A protein surface crowded with charged and polar groups is hard to bind, because water already serves those groups well and a binder must repay whatever hydration it strips away. The site considered here, on the bacterial endolytic peptidoglycan transglycosylase RlpA, posed this problem: its helices, strands and loops mixed acids, bases and histidines with only a little hydrocarbon.

Target sequence: MRFAFALFAALLLSACASQGKVDPQGYRAEGQASWYGARHHGRKTASGERFDQHALTAAHRQLPFGTRVQVTNLRNGKRVAVRINDRGPYSRGRLIDVSKAAAEQLDMLTSGTAQVRIETLRD

Starting nanobody sequence: QWQLVESGGGLVQAGGSLRLSCTASGFTFIIPGMGWYRQTAGNEREWVAFIYSSGTIDYADSVKGRFTISRDNAKNTVYLQMNSLKPEDTAVYYCAALVRDYTDNSWGQGTPVTVSS

All structures were predicted by computer, and every outcome was calculated from the modelled interface rather than measured. Residues are numbered sequentially along each chain, with no antibody numbering scheme.

The starting nanobody used its framework as well as its three binding loops, CDR1 to CDR3. Each variant carried one edit to the binder and was compared with the parent sequence, meaning the best design up to that point.

With valine in place of Thr103, in CDR3, predicted affinity fell. Both side chains lay against the target's Arg83. Valine has nearly the shape of threonine but carries a methyl group instead of a hydroxyl, so the hydroxyl probably suited these polar surroundings better.

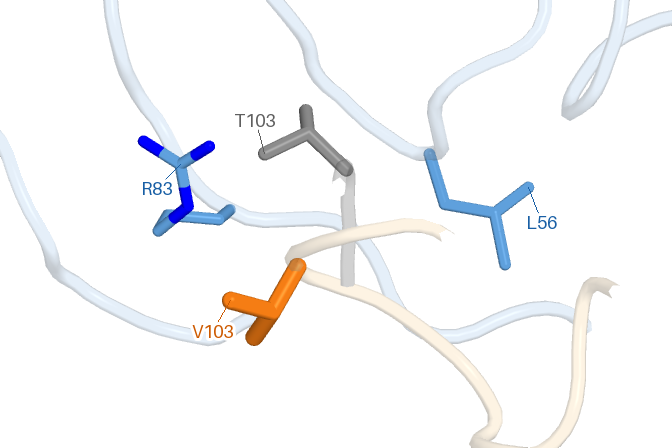
Valine (orange) in place of Thr103 (gray), with target Leu56 and Arg83 (blue) and the old binder laid onto the new pose. Dashes in these pictures mark polar contacts in a single prediction; the text follows the consensus of the predictions, so the two can differ.

Isoleucine in place of Phe50, in CDR2, made the modelled interaction much weaker. The phenyl ring had rested on the target's His54, and the variant could not be placed reliably on the target. A branched aliphatic group may be a poor substitute for a flat face against a histidine ring.

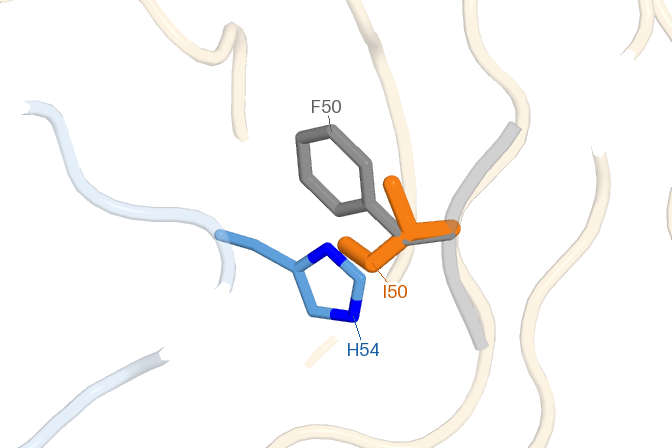
Isoleucine in place of Phe50, overlaid on the earlier pose beside target His54.

Glutamine in place of Asp58, also in CDR2, lowered predicted affinity sharply. Aspartate had touched the target's His54 and formed a salt bridge, a pairing of opposite charges, with its Lys100. Neutral glutamine cannot form that pair, but the variant's position was too uncertain to show whether charge, length or something else mattered.

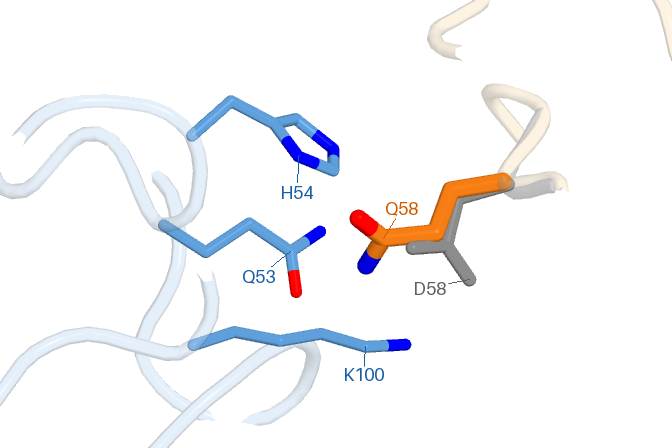
Glutamine in place of Asp58, overlaid on the earlier pose with target Gln53, His54 and Lys100.

Methionine in place of Arg100, in CDR3, left predicted binding about the same, and the edit was not kept. Each side chain only grazed the target's Gln105, which suggested that the positive charge here contributed little.

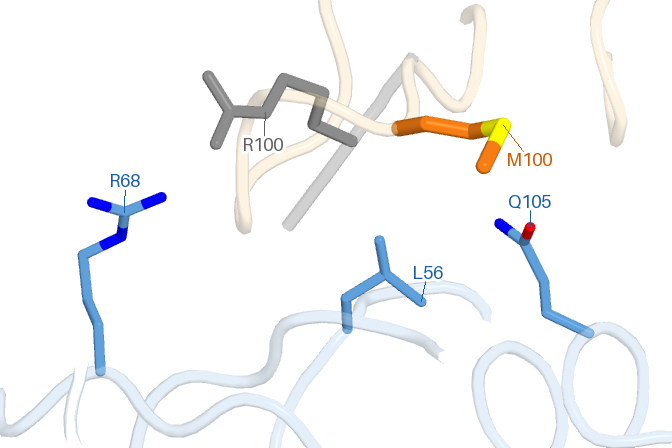
Methionine in place of Arg100, with target Leu56, Arg68 and Gln105.

With aspartate in place of Arg100, predicted binding was far weaker. The model no longer settled on a trustworthy arrangement, a change that losing arginine's faint contact with the target's Gln105 did not explain. Since methionine had been tolerated, gaining a negative charge was a likelier cause than losing a positive one.

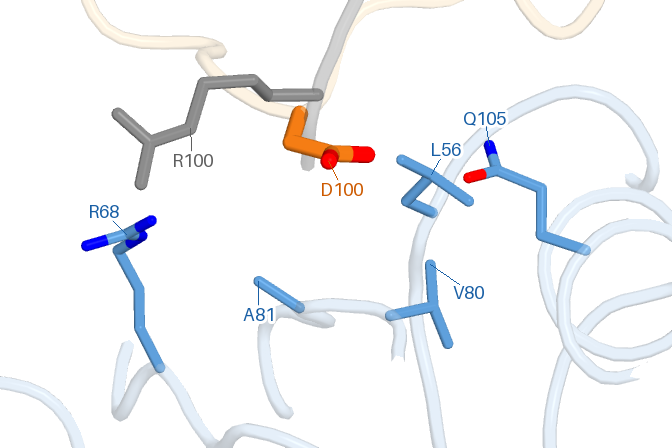
Aspartate in place of Arg100, overlaid on the earlier pose with target Leu56, Arg68 and Gln105.

Asparagine in place of Arg100 made little difference to predicted affinity, so arginine stayed. The amide sat more fully against the target's Gln105, without evident benefit. Asparagine is close to aspartate in size but neutral, which supported the inference that negative charge was unwelcome at this position.

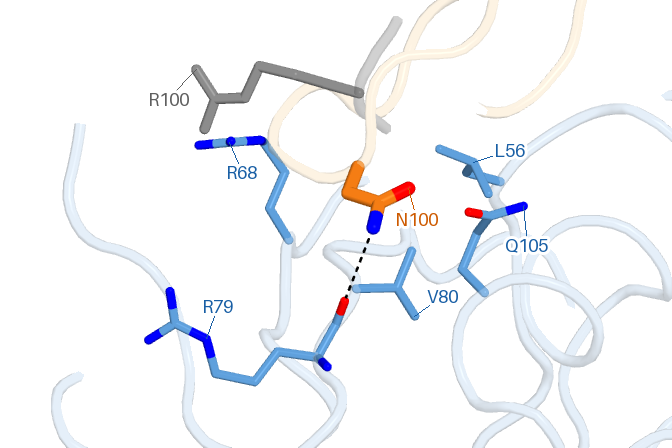
Asparagine in place of Arg100, with target Leu56, Arg68, Arg79 and Gln105.

Glutamate in place of Thr103 weakened the modelled interaction. Threonine had leaned on the target's Arg83, whereas glutamate held no consistent contact with the target. An acid near an arginine does not guarantee a salt bridge, and this longer, well-hydrated side chain may have lacked a suitable angle of approach.

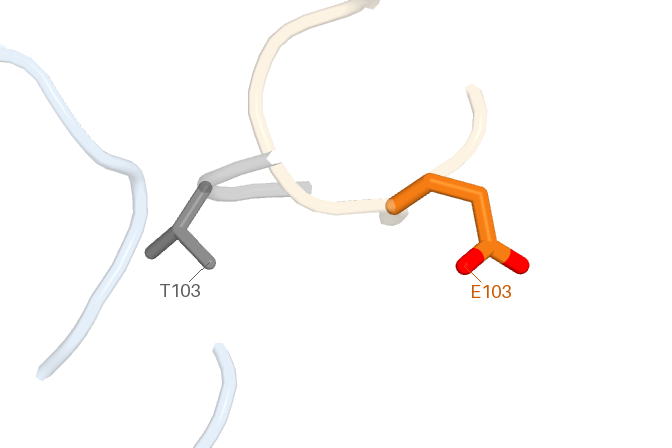
Glutamate in place of Thr103, with the old binder laid onto the new pose and no target residue near enough to draw.

With leucine in place of Asp101, in CDR3, predicted affinity held roughly level, and the parent sequence was retained. Aspartate had only brushed the target's Arg68 and Ala81. Leucine made a backbone hydrogen bond to that arginine, but the binder's Thr56 lost its hydrogen bond to the target's Glu104, so gain and loss may have cancelled.

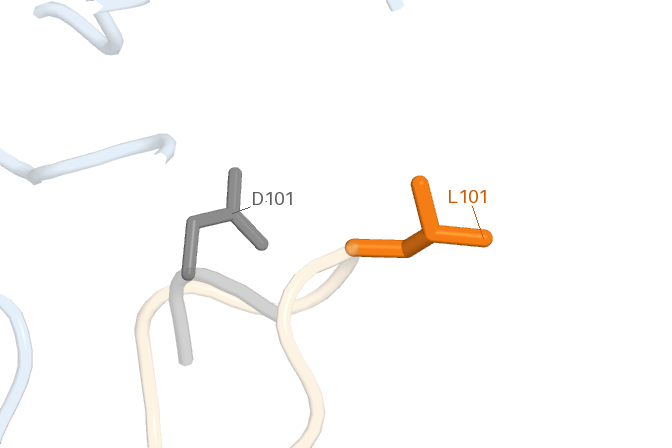
Leucine in place of Asp101, with the old binder laid onto the new pose and no target residue within drawing range.

Arginine in place of Thr56, in CDR2, reduced predicted affinity. Threonine's hydrogen bond to the target's Glu104 became a salt bridge, and arginine also reached the target's Leu109. These contacts alone did not explain the decline. Possible costs included immobilizing a long side chain and bringing positive charge near the target's Lys100.

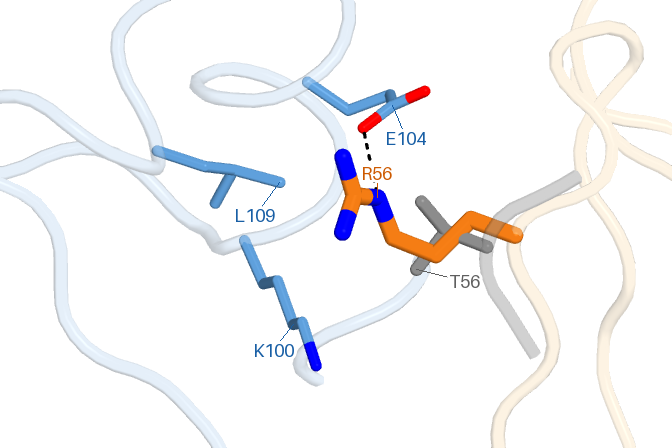
Arginine in place of Thr56, with target Lys100, Glu104 and Leu109.

Phenylalanine in place of Leu98, in CDR3, caused a steep fall in predicted affinity. Leucine had met the target's Leu56 in a hydrocarbon contact, a scarce thing at this site, and the variant found no dependable docking position. The larger, rigid ring probably did not fit the available space.

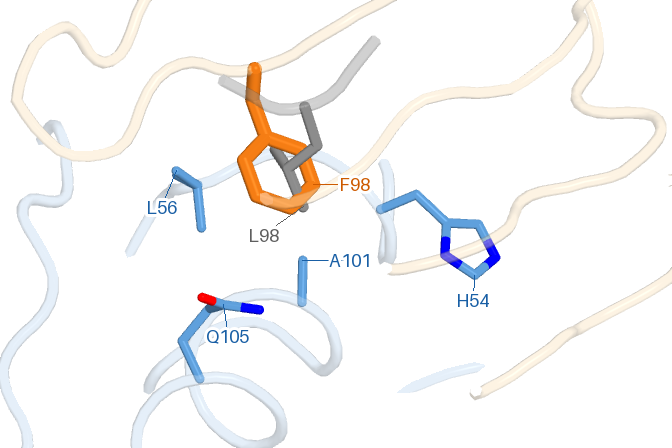
Phenylalanine in place of Leu98, with target His54, Leu56, Ala101 and Gln105.

With tyrosine in place of Leu98, the modelled interaction was also much weaker. Again the contact with the target's Leu56 gave way to an uncertain placement. Adding a hydroxyl did not rescue the ring, which pointed to aromatic bulk or shape as the shared difficulty.

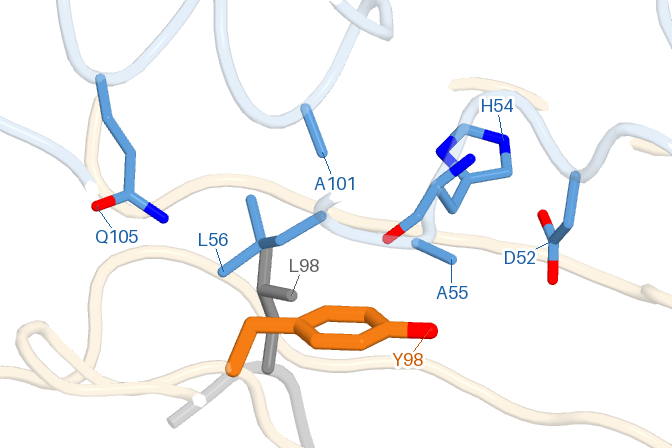
Tyrosine in place of Leu98, with target Asp52, His54, Leu56 and Gln105.

Leucine in place of Pro32, in CDR1, raised predicted affinity, and this variant became the parent sequence. Both residues lay against the target's Gln105, so no new partner accounted for the gain. Leucine may have covered the glutamine more effectively, or removing proline's ring may have let the loop backbone relax.

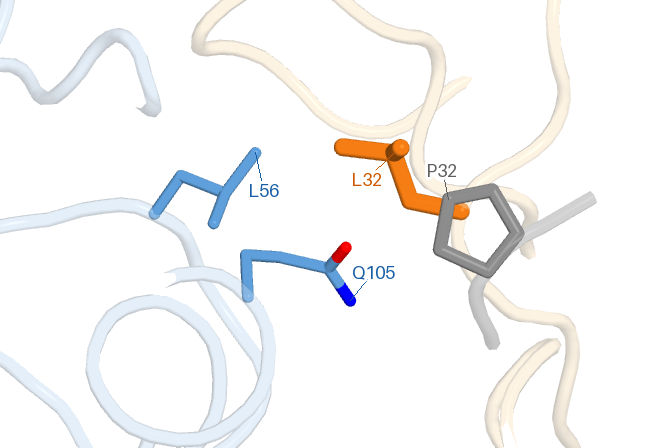
Leucine in place of Pro32, with target Leu56 and Gln105.

Phenylalanine in place of Leu98, now alongside Leu32, again made predicted binding far weaker. The nanobody adopted a different pose, in which the ring met the target's Tyr27, Gln62 and Leu63 instead of its Leu56. That relocation was consistent with a ring that the original interface could not accommodate.

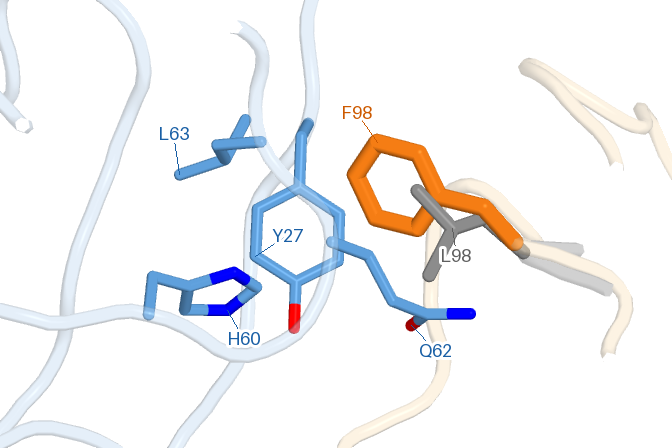
Phenylalanine in place of Leu98, with target Tyr27, His60, Gln62 and Leu63 and the old binder laid onto the new pose.

With glycine in place of Asp101, the modelled interaction got stronger, and the edit joined Leu32 in the parent sequence. In the Leu32 design, aspartate had made a backbone hydrogen bond to the target's Arg68 and a salt bridge with its Arg79, whereas glycine merely skimmed Arg68. The contacts therefore did not explain the gain. Because leucine here had earlier brought no benefit, glycine's backbone freedom was a more plausible cause than removal of the charge.

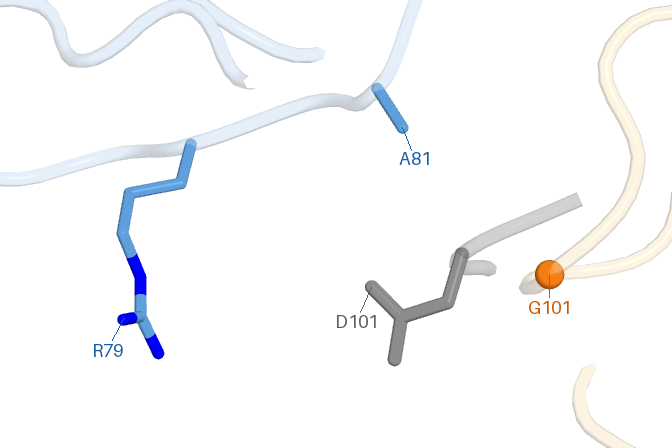
Glycine in place of Asp101, with target Arg79 and Ala81.

Histidine in place of Phe50 sent predicted affinity down sharply. The new ring still rested on the target's His54, but the hydrogen bond from the binder's Thr56 to the target's Glu104 disappeared. Together with the isoleucine result, this suggested that the position needed a side chain both aromatic and nonpolar.

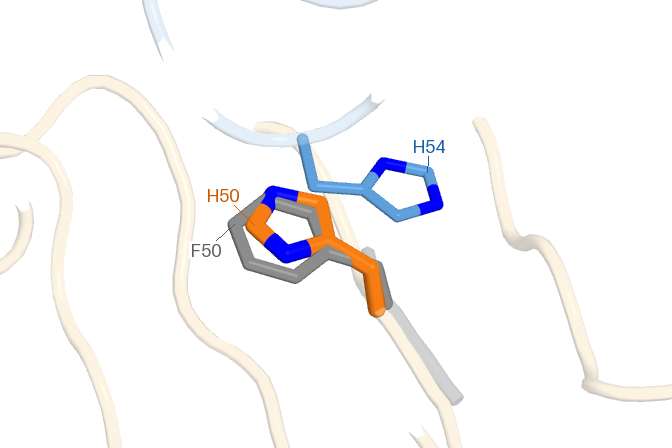
Histidine in place of Phe50, beside target His54.

With arginine in place of Asn105, in CDR3, predicted binding was stronger, and the edit was carried forward with Leu32 and Gly101. Asparagine had hydrogen-bonded to the backbone of the target's His54. Arginine instead formed a salt bridge with the target's Asp52 and lay against its Ala55. Its reach and charge apparently suited this loop, pairing with an acid while covering a small nonpolar neighbor.

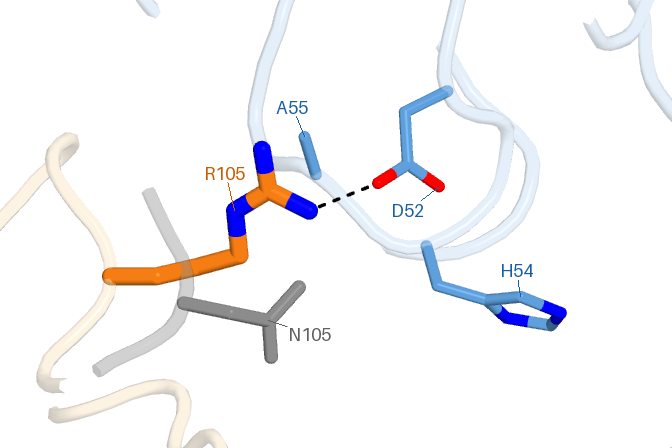
Arginine in place of Asn105, with target Asp52, His54 and Ala55.

Tyrosine in place of Asp58 left the modelled interaction essentially unchanged, so aspartate remained. The salt bridge to the target's Lys100 was gone, but tyrosine lay against both that lysine and the target's His54. Negative charge was thus dispensable in this parent sequence. A broad ring may have compensated through packing in a way that glutamine earlier could not.

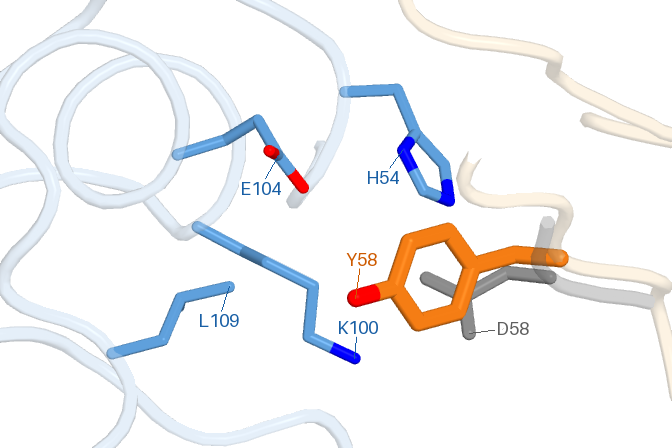
Tyrosine in place of Asp58, with target His54, Lys100, Glu104 and Leu109.

Tryptophan in place of Thr103 weakened predicted binding greatly. In this parent sequence, threonine nestled among the target's Arg68, Ala81, Val82 and Arg83. Tryptophan kept Arg68 and Ala81 but exchanged the others for the target's Leu121. The binder's Gly101 lost the backbone hydrogen bond it had by then formed to target Arg68, and the binder's Asp104 lost its salt bridge with target Arg83. A hydrogen bond gained between binder Trp47 and target His54 did not make up the difference. The bulky indole had probably pushed CDR3 out of position.

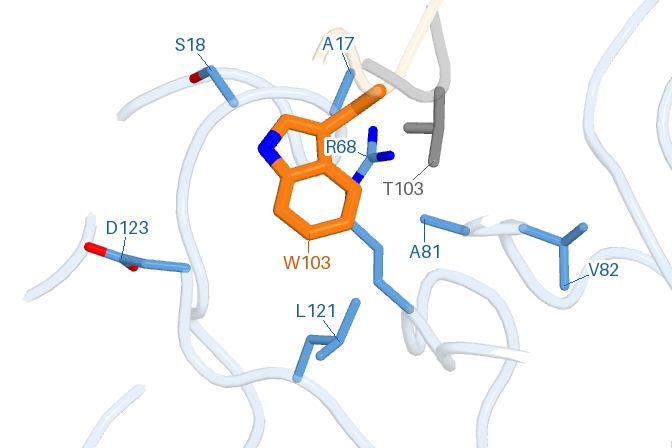
Tryptophan in place of Thr103, with target Arg68, Ala81, Val82 and Leu121.

The best design overall combined leucine in place of Pro32, glycine in place of Asp101 and arginine in place of Asn105. Its predicted binding was far stronger than that of the starting nanobody, and its interface was modelled with confidence.

Final sequence: QWQLVESGGGLVQAGGSLRLSCTASGFTFIILGMGWYRQTAGNEREWVAFIYSSGTIDYADSVKGRFTISRDNAKNTVYLQMNSLKPEDTAVYYCAALVRGYTDRSWGQGTPVTVSS

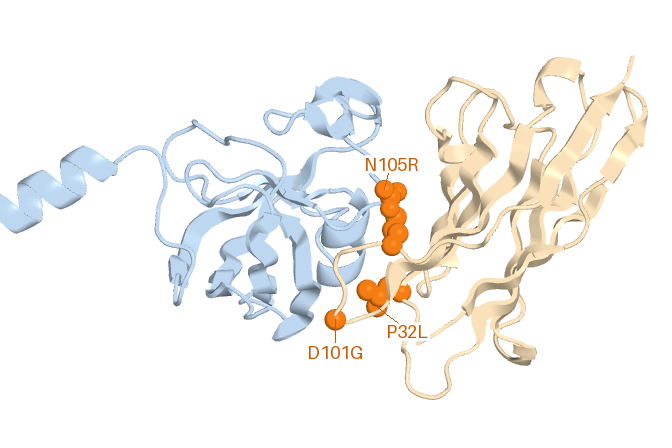
The whole final complex, with the target pale blue, the binder pale orange and the side chains that differ from the start as orange spheres.

Taken together, the predictions favored a binder that surrounded the target's His54 with aromatic rings, supplied by Trp47, Phe50 and Tyr52, and gave the nearby charges well-placed partners. The binder's Ser54 and Thr56 offered short hydroxyl side chains to target Glu104, while its Tyr37 and Arg105 engaged target Asp52. The binder's acids Glu44, Asp58 and Asp104 paired with the target's Arg50, Lys100 and Arg83, respectively, although tyrosine served about equally at position 58. Binder positions 37, 44, 47, 52, 54 and 104 were never edited, so their roles rested on modelled contacts alone.

Elsewhere in the binder, the predictions favored leucine at 32 against target Gln105, leucine at 98 against target Leu56, glycine at 101, and small, polar threonine at 103 against the target's strands. Binder position 100 accepted arginine, methionine or asparagine, but not aspartate. The other choices to avoid were phenylalanine or tyrosine at 98, isoleucine or histidine at 50, glutamine at 58, arginine at 56, and valine, glutamate or tryptophan at 103. Even on this highly charged surface, a new salt bridge did not ensure higher predicted affinity, and the side chain's size and shape appeared to matter at least as much.